# A helical minibinder against ketosteroid isomerase

The target was a ketosteroid isomerase from Bacteroidota, possibly a single domain of the protein. Its binding site comprised two helical stretches, adjoining loops and neighbouring strands.

Target sequence: MKSNIETIKELYQDFSKGDTNAIKEKFAPDIEWIQMKGFPNGGHHIGFDAILKNVFQNFGDNWTSWAATIDEYVDAGESVFAIGRYKGTYAKTGKSMTSDFAHRYVLKNGKITKFTQYTDTKLVAEVME

Starting binder, 63 residues: MKKTKEEQIKELTEKFSSLQRRMPRAVKKAKEDGESEEEIRQIQGFHFLQMEMVLEKIKKLLQ

In silico complex, binder last:
Amino acid sequence: MKSNIETIKELYQDFSKGDTNAIKEKFAPDIEWIQMKGFPNGGHHIGFDAILKNVFQNFGDNWTSWAATIDEYVDAGESVFAIGRYKGTYAKTGKSMTSDFAHRYVLKNGKITKFTQYTDTKLVAEVME
Amino acid sequence: MKKTKEEQIKELTEKFSSLQRRMPRAVKKAKEDGESEEEIRQIQGFHFLQMEMVLEKIKKLLQ
């Protein structure tokens, strides 16, 4: 039986492969995906199609390069936290930044029902100028 | 005035080509900067994900 923390570790492997089908299969149909207020794609996005369009594509539209790498996973039962760092290069300015993050995943029946991004939005905003 | 399907496909094809050129440059830069293997994999995944989204848009326009 796959644990929640194993599912989230696999999720980041899926991202590293660009494997959209594997990513989608880990999501509950009505997944809540919350990008932090102040982040360029900030807001509340419901379901895989909305996340793909408004979050993942938004990253591709605004950043020439982006990486989220994980320093630590924390098993919190129904939640898993992934603690790590973003590195990205903003397309319009060519400026690069590094920002720490925490990602919170809530899982039910082995599917991700909620994602919340916590990060330093000032560092992100500074490279957009 | 709306873009034709042909114009949209041309723009998407150029976006796909741009992603193909950008990925190895981003990887090379990350290696030169001494970034981790995990960061390099995530950079690649970022580009692969964008390429898949472009292909899906082209597929829908051709249907």

Every structure and binding outcome described here was predicted by computer, and none was measured. Each trial made one or more swaps in the binder and was compared with the best design so far, called the reference.

## The second helix and the strand edge

Trial 1 put methionine in place of Gln44, a second-helix residue that only grazed target Ser16. Predicted binding was reduced. Methionine made the same marginal contact, so the interface offered no explanation.

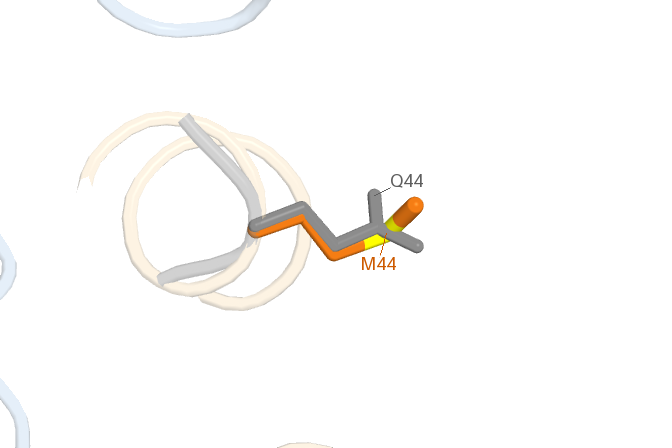
Methionine (orange) in place of Gln44 (gray), with no target residue (otherwise blue) near enough to draw. These views use one predicted model apiece and draw its polar contacts as dashes; only those that persist from model to model count as bonds in the text.

Trial 2 combined methionine in place of Arg22, alanine in place of Gln42 and valine in place of Ile43. Arg22, on the first helix, had rested on target Thr64. Gln42 had hydrogen-bonded to the target's Tyr12 backbone and touched Ser16 and Ala67, while Ile43 had skimmed the strand. Predicted affinity fell sharply. All three positions lost contact, and binder His47 lost its bond to the target's Thr64 backbone. A looser hold on the strand may have been responsible, though no swap was isolated.

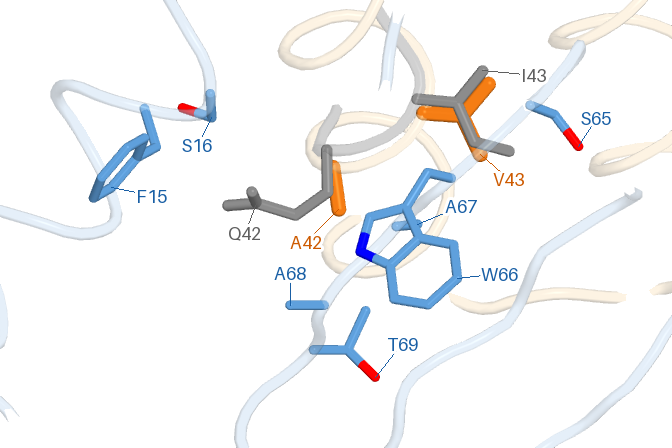
Alanine and valine in place of Gln42 and Ile43, near target Ser16, Trp66 and Ala67.

Trial 3 tried aspartate in place of Glu39, which lay against target Thr69 and formed a salt bridge with target Lys87. The variant underperformed in silico. Aspartate paired with the target's Arg85 and Lys87 and hydrogen-bonded to Thr69, but binder Gln42 lost its backbone bond. The added polar contacts may not have repaid the cost of displacing water.

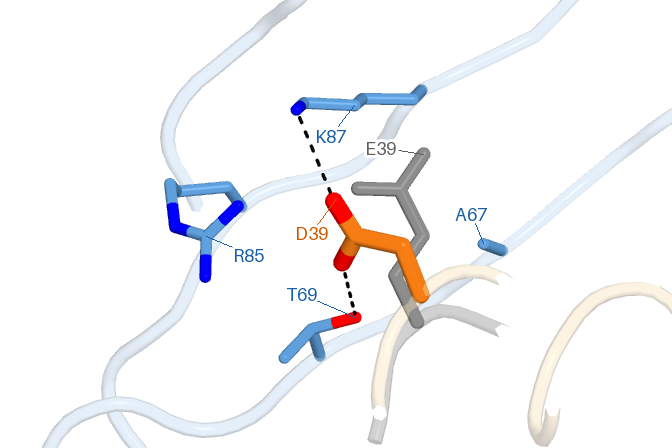
Aspartate in place of Glu39, beside target Thr69, Arg85 and Lys87.

## The helical patch

Trial 4 placed isoleucine in place of Met53, which sat against target Leu52, Phe56 and Gln57. Predicted binding was improved, and this design became the reference. Isoleucine kept the same partners, so the contacts did not explain the gain. A less flexible side chain may have covered this largely nonpolar patch at a lower entropic cost.

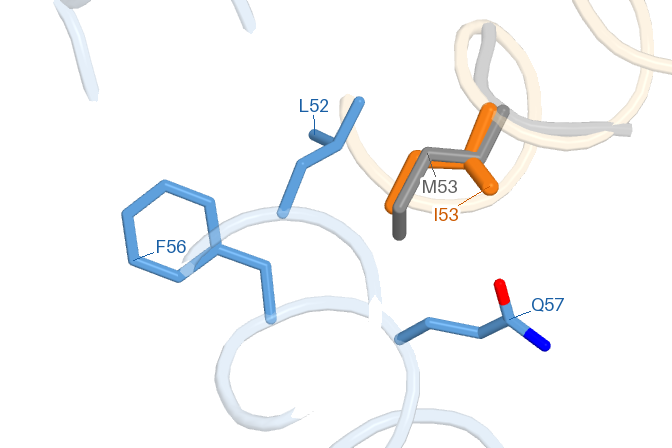
Isoleucine in place of Met53, against target Leu52, Phe56 and Gln57.

## The strand and its aromatic neighbours

Trial 5 brought together methionine in place of Arg22, valine in place of Glu39 and alanine in place of Gln42. On the target, Arg22 had met Thr64, Glu39 had met Thr69 and Lys87, and Gln42 had spanned Tyr12, Ser16 and Ala67. The predicted effect was strongly negative. Methionine and valine retained the packing, but the salt bridge from position 39 vanished and alanine reached only Ala67. Removing several polar groups together may have been too costly.

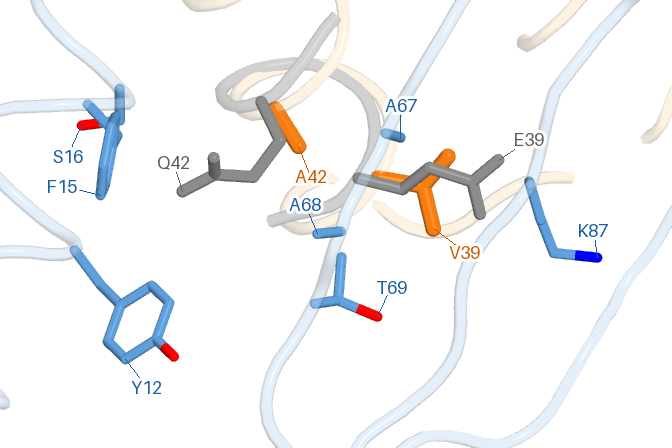
Alanine and valine in place of Gln42 and Glu39, near target Ala67, Thr69 and Lys87.

Trial 6 isolated alanine in place of Gln42, the link to target Tyr12, Ser16 and Ala67. Predicted binding was essentially unchanged, and the reference kept glutamine. Alanine again touched only Ala67, suggesting that the drop in trial 5 required at least one of the other swaps.

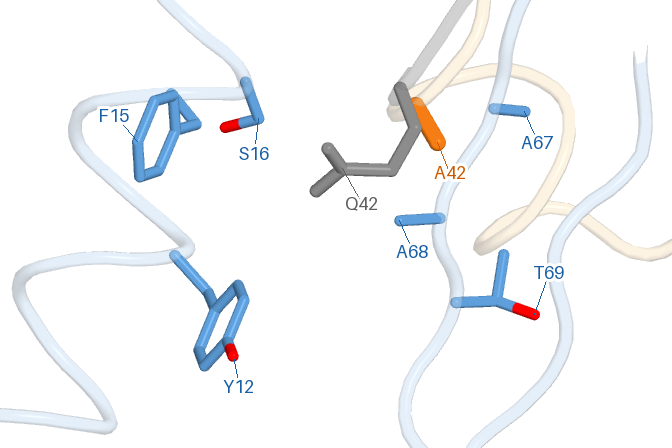
Alanine in place of Gln42, with target Tyr12, Ser16 and Ala67.

Trial 7 introduced aspartate in place of Ser17, glutamine in place of Phe46 and aspartate in place of Glu52. Ser17 had no steady partner, and Glu52 touched target Thr20. Phe46 occupied a pocket formed by target Phe59, Gly60, Trp63, Ser65 and Trp66. The variant underperformed badly in silico and could not be placed reliably on the target. Losing the ring from that aromatic pocket was the likeliest cause, although this trial could not separate the swaps.

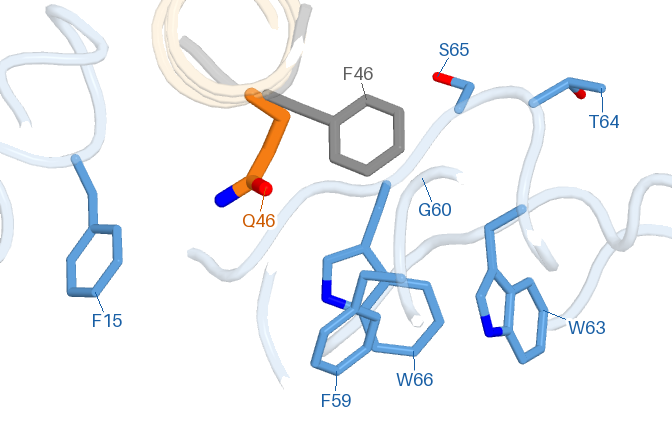
Glutamine in place of Phe46, overlaid on the earlier pose near target Phe59, Trp63 and Trp66.

## The rim near target Ser16 and Lys87

Trial 8 set threonine in place of Ala26, serine in place of Glu39 and threonine in place of Arg41. Ala26 and Arg41 had brushed target Ser65 and Ser16, respectively, while Glu39 had paired with target Lys87. Predicted affinity rose, and all three swaps joined Ile53 in the reference. The new side chains touched the target only lightly, and both Glu35 and position 39 of the binder lost their salt bridges to Lys87. Those bridges therefore seemed dispensable here, but the contacts did not reveal the source of the gain.

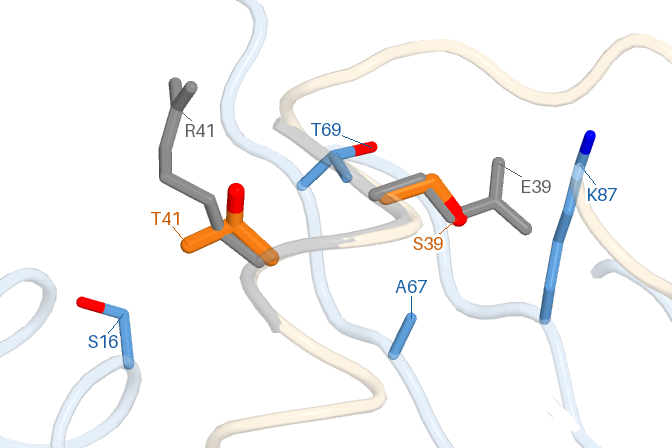
Serine and threonine in place of Glu39 and Arg41, near target Ser16, Thr69 and Lys87.

Trial 9 tested isoleucine in place of the new Thr41, which scarcely reached target Ser16. The predicted effect was neutral, and threonine stayed. Isoleucine was equally peripheral, probably leaving its extra nonpolar surface with little to cover.

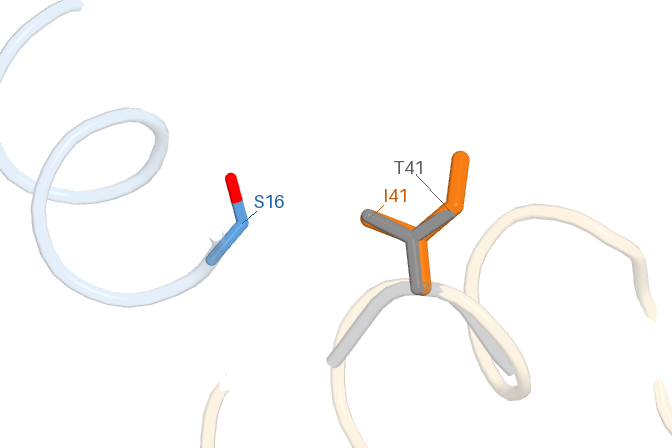
Isoleucine in place of Thr41, beside target Ser16.

## The pocket and its borders

Trial 10 put asparagine in place of Phe46, the ring lodged among target Phe59, Trp63 and Trp66. Predicted affinity fell. Asparagine touched Phe59 and hydrogen-bonded to its backbone but gave up the rest of the pocket. The new bond apparently could not replace broad aromatic packing.

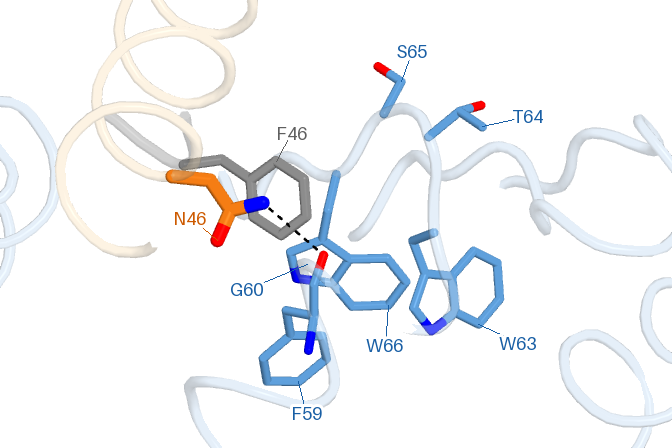
Asparagine in place of Phe46, near target Phe59, Trp63 and Trp66.

Trial 11 combined asparagine in place of Arg22, glutamate in place of Gly45 and serine in place of Phe46. In this reference, Arg22 hydrogen-bonded to the target's Thr64 backbone, Gly45 skirted target Phe15 through Gly18, and Phe46 filled the pocket. Predicted binding was greatly reduced, and no dependable arrangement of the complex emerged. An emptied pocket, a lost hydrogen bond and crowding by glutamate could each have contributed.

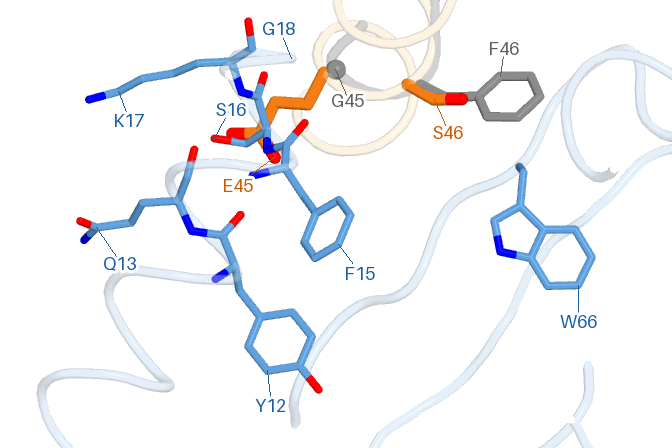
Serine and glutamate in place of Phe46 and Gly45, overlaid on the earlier pose near target Phe15, Ser16 and Trp66.

Trial 12 examined aspartate in place of Glu52, which by then only grazed target Gly18 and Thr20. Predicted affinity held about level, so the swap was not kept. Aspartate gained packing and a hydrogen bond with Thr20, perhaps worth little where water could compete. This made it a less likely culprit in trial 7.

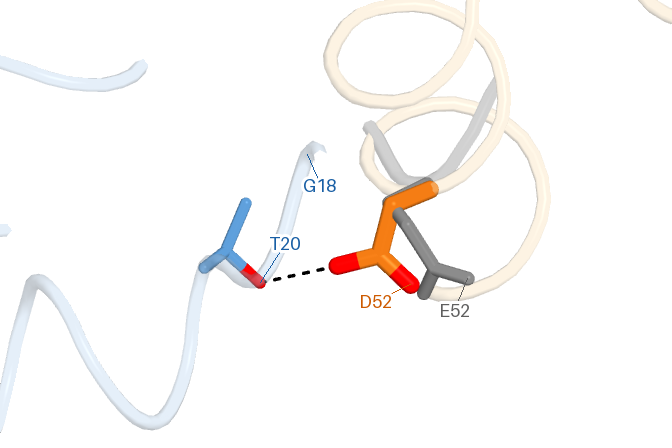
Aspartate in place of Glu52, beside target Gly18 and Thr20.

Trial 13 returned to alanine in place of Gln42, which now rested on target Ser16 and Ala67 without the Tyr12 bond. This time the predicted effect was negative. Alanine kept only Ala67, and binder Phe46 lost touch with target Trp63. Both losses had also occurred in trial 6, so the contacts did not explain the difference. The swaps from trial 8 may have made glutamine more important.

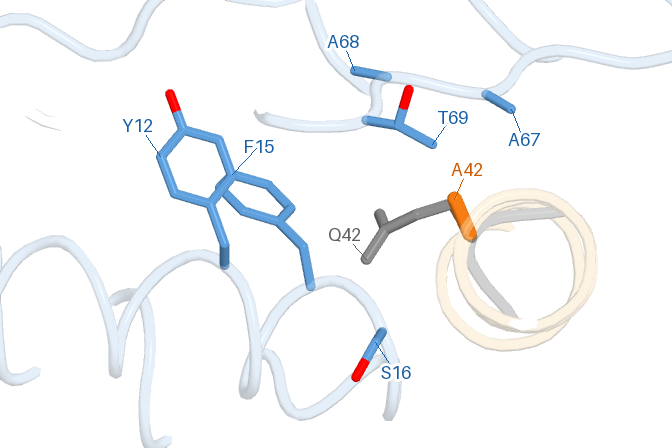
Alanine in place of Gln42, near target Phe15, Ser16 and Ala67.

Trial 14 used leucine in place of Thr26, glutamine in place of Phe48 and aspartate in place of Gln50. Thr26 had skimmed the strand, Phe48 had leaned on target Lys17, and Gln50 had hydrogen-bonded to the target's Phe56 backbone while covering Gly60. Predicted affinity fell steeply, and the binder's placement became uncertain. Aspartate's inability to donate a hydrogen bond to a backbone carbonyl was one plausible cause among several.

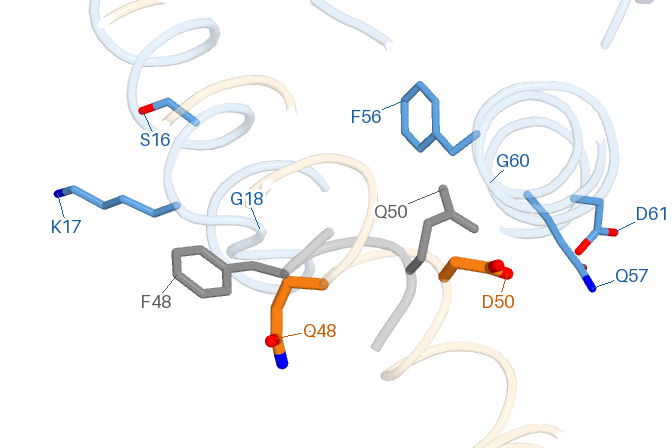
Aspartate and glutamine in place of Gln50 and Phe48, with target Lys17, Phe56 and Gly60.

Trial 15 tried valine in place of Phe46, whose contacts ran from target Phe59 to Trp66. The predicted effect was strongly negative. Valine reached only Phe59 and Trp66, and binder Arg22 lost its hold on target Thr64. Together with the asparagine result, this suggested that the pocket needed a large, flat side chain and that nonpolar character alone was insufficient.

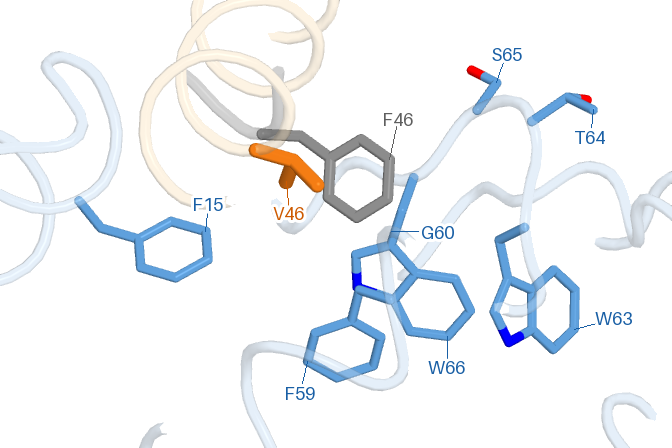
Valine in place of Phe46, among target Phe59, Trp63 and Trp66.

## Around target Phe56 and Lys17

Trial 16 put asparagine in place of Gln50, the partner of target Gly60 and the Phe56 backbone. Predicted binding was much reduced. Asparagine still touched Gly60 but lost the hydrogen bond, and binder Arg22 lost its bond to target Thr64. The same amide on a shorter side chain probably could not reach.

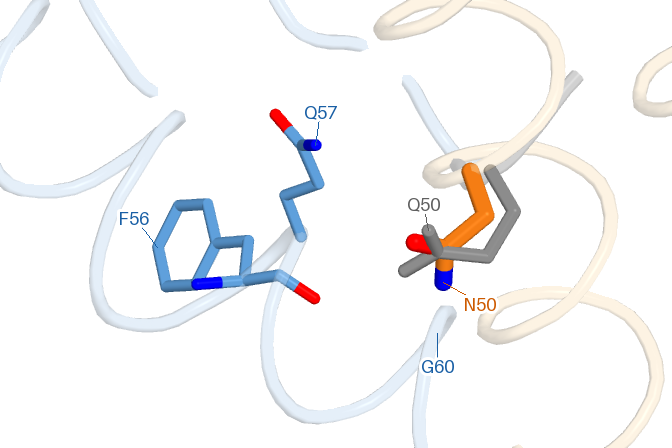
Asparagine in place of Gln50, near target Phe56, Gln57 and Gly60.

Trial 17 combined valine in place of Glu35, methionine in place of Gln42 and tyrosine in place of Phe48. Glu35, in the binder's loop, had touched target Lys87, Gln42 had met target Ser16 and Ala67, and Phe48 had lain along target Lys17. The variant underperformed by a wide margin in silico. Methionine added target Ala68 and Thr69, tyrosine kept Lys17, and valine hardly reached Lys87. Binder Arg22 and Glu38 lost their bonds to the strand's backbone, which may have outweighed the added packing, but no single swap could be blamed.

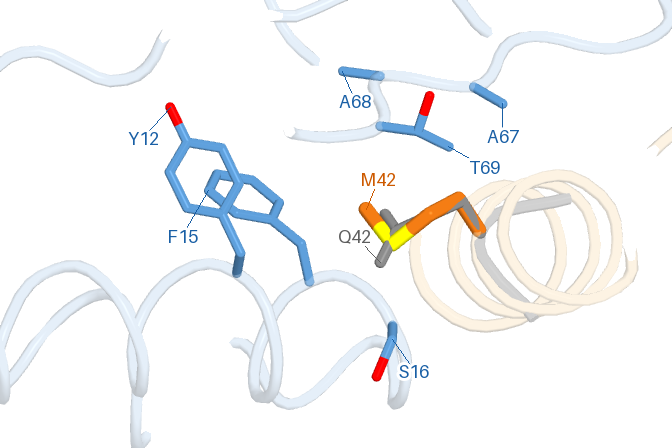
Methionine in place of Gln42, with target Ser16, Ala67, Ala68 and Thr69.

Trial 18 introduced leucine in place of Phe48, phenylalanine in place of Leu49 and glutamate in place of Gln50. On the target, Phe48 had contacted Lys17, Leu49 had met Phe15 and Phe56, and Gln50 had bonded to the Phe56 backbone. Predicted affinity fell sharply. Leucine made only slight contact, phenylalanine added target Gly18, Thr20 and Ile23, and glutamate bonded to the target's Gly60 backbone instead. Losing the Phe56 bond echoed trial 16, although the other swaps may also have mattered.

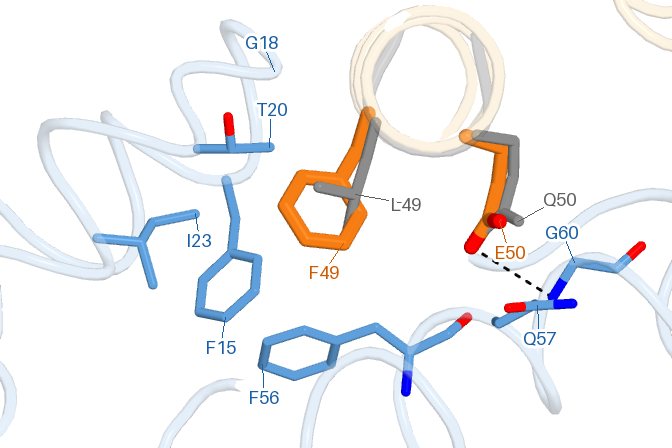
Phenylalanine and glutamate in place of Leu49 and Gln50, near target Phe15, Ile23, Phe56 and Gly60.

## The whole interface

The best design came from trial 8 and carried Thr26, Ser39, Thr41 and Ile53. It far outperformed the starting binder in silico, and its interface was predicted with confidence.

Final binder: MKKTKEEQIKELTEKFSSLQRRMPRTVKKAKEDGESEESITQIQGFHFLQMEIVLEKIKKLLQ

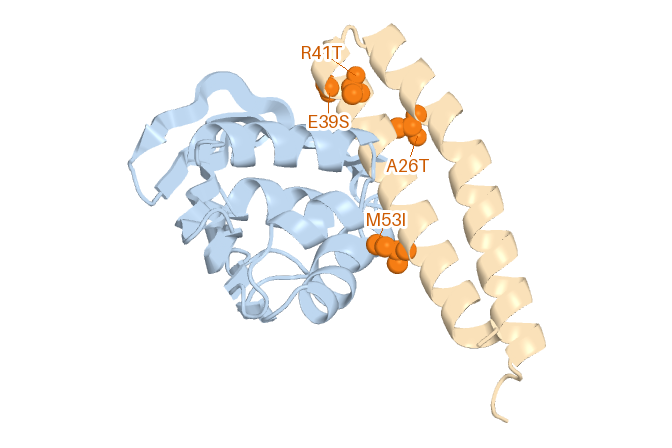
The final complex, with the target pale blue, the binder pale orange and side chains changed from the start as orange spheres.

The predictions favored a binder anchored by a large aromatic ring at position 46, among target Phe59, Trp63 and Trp66, and a glutamine at position 50, long enough to reach the target's Phe56 backbone. They preferred isoleucine to methionine at position 53 and, in the final background, glutamine to alanine at position 42. Binder Arg22 and Glu38 held the strand's backbone while Phe48 and Leu49 supplied nonpolar packing, though none was tested alone. Small polar residues suited binder positions 26, 39 and 41 as a group, without salt bridges to target Lys87. The predictions argued against shrinking Phe46, shortening Gln50, or trading bonds to the target's backbone for extra side-chain contacts.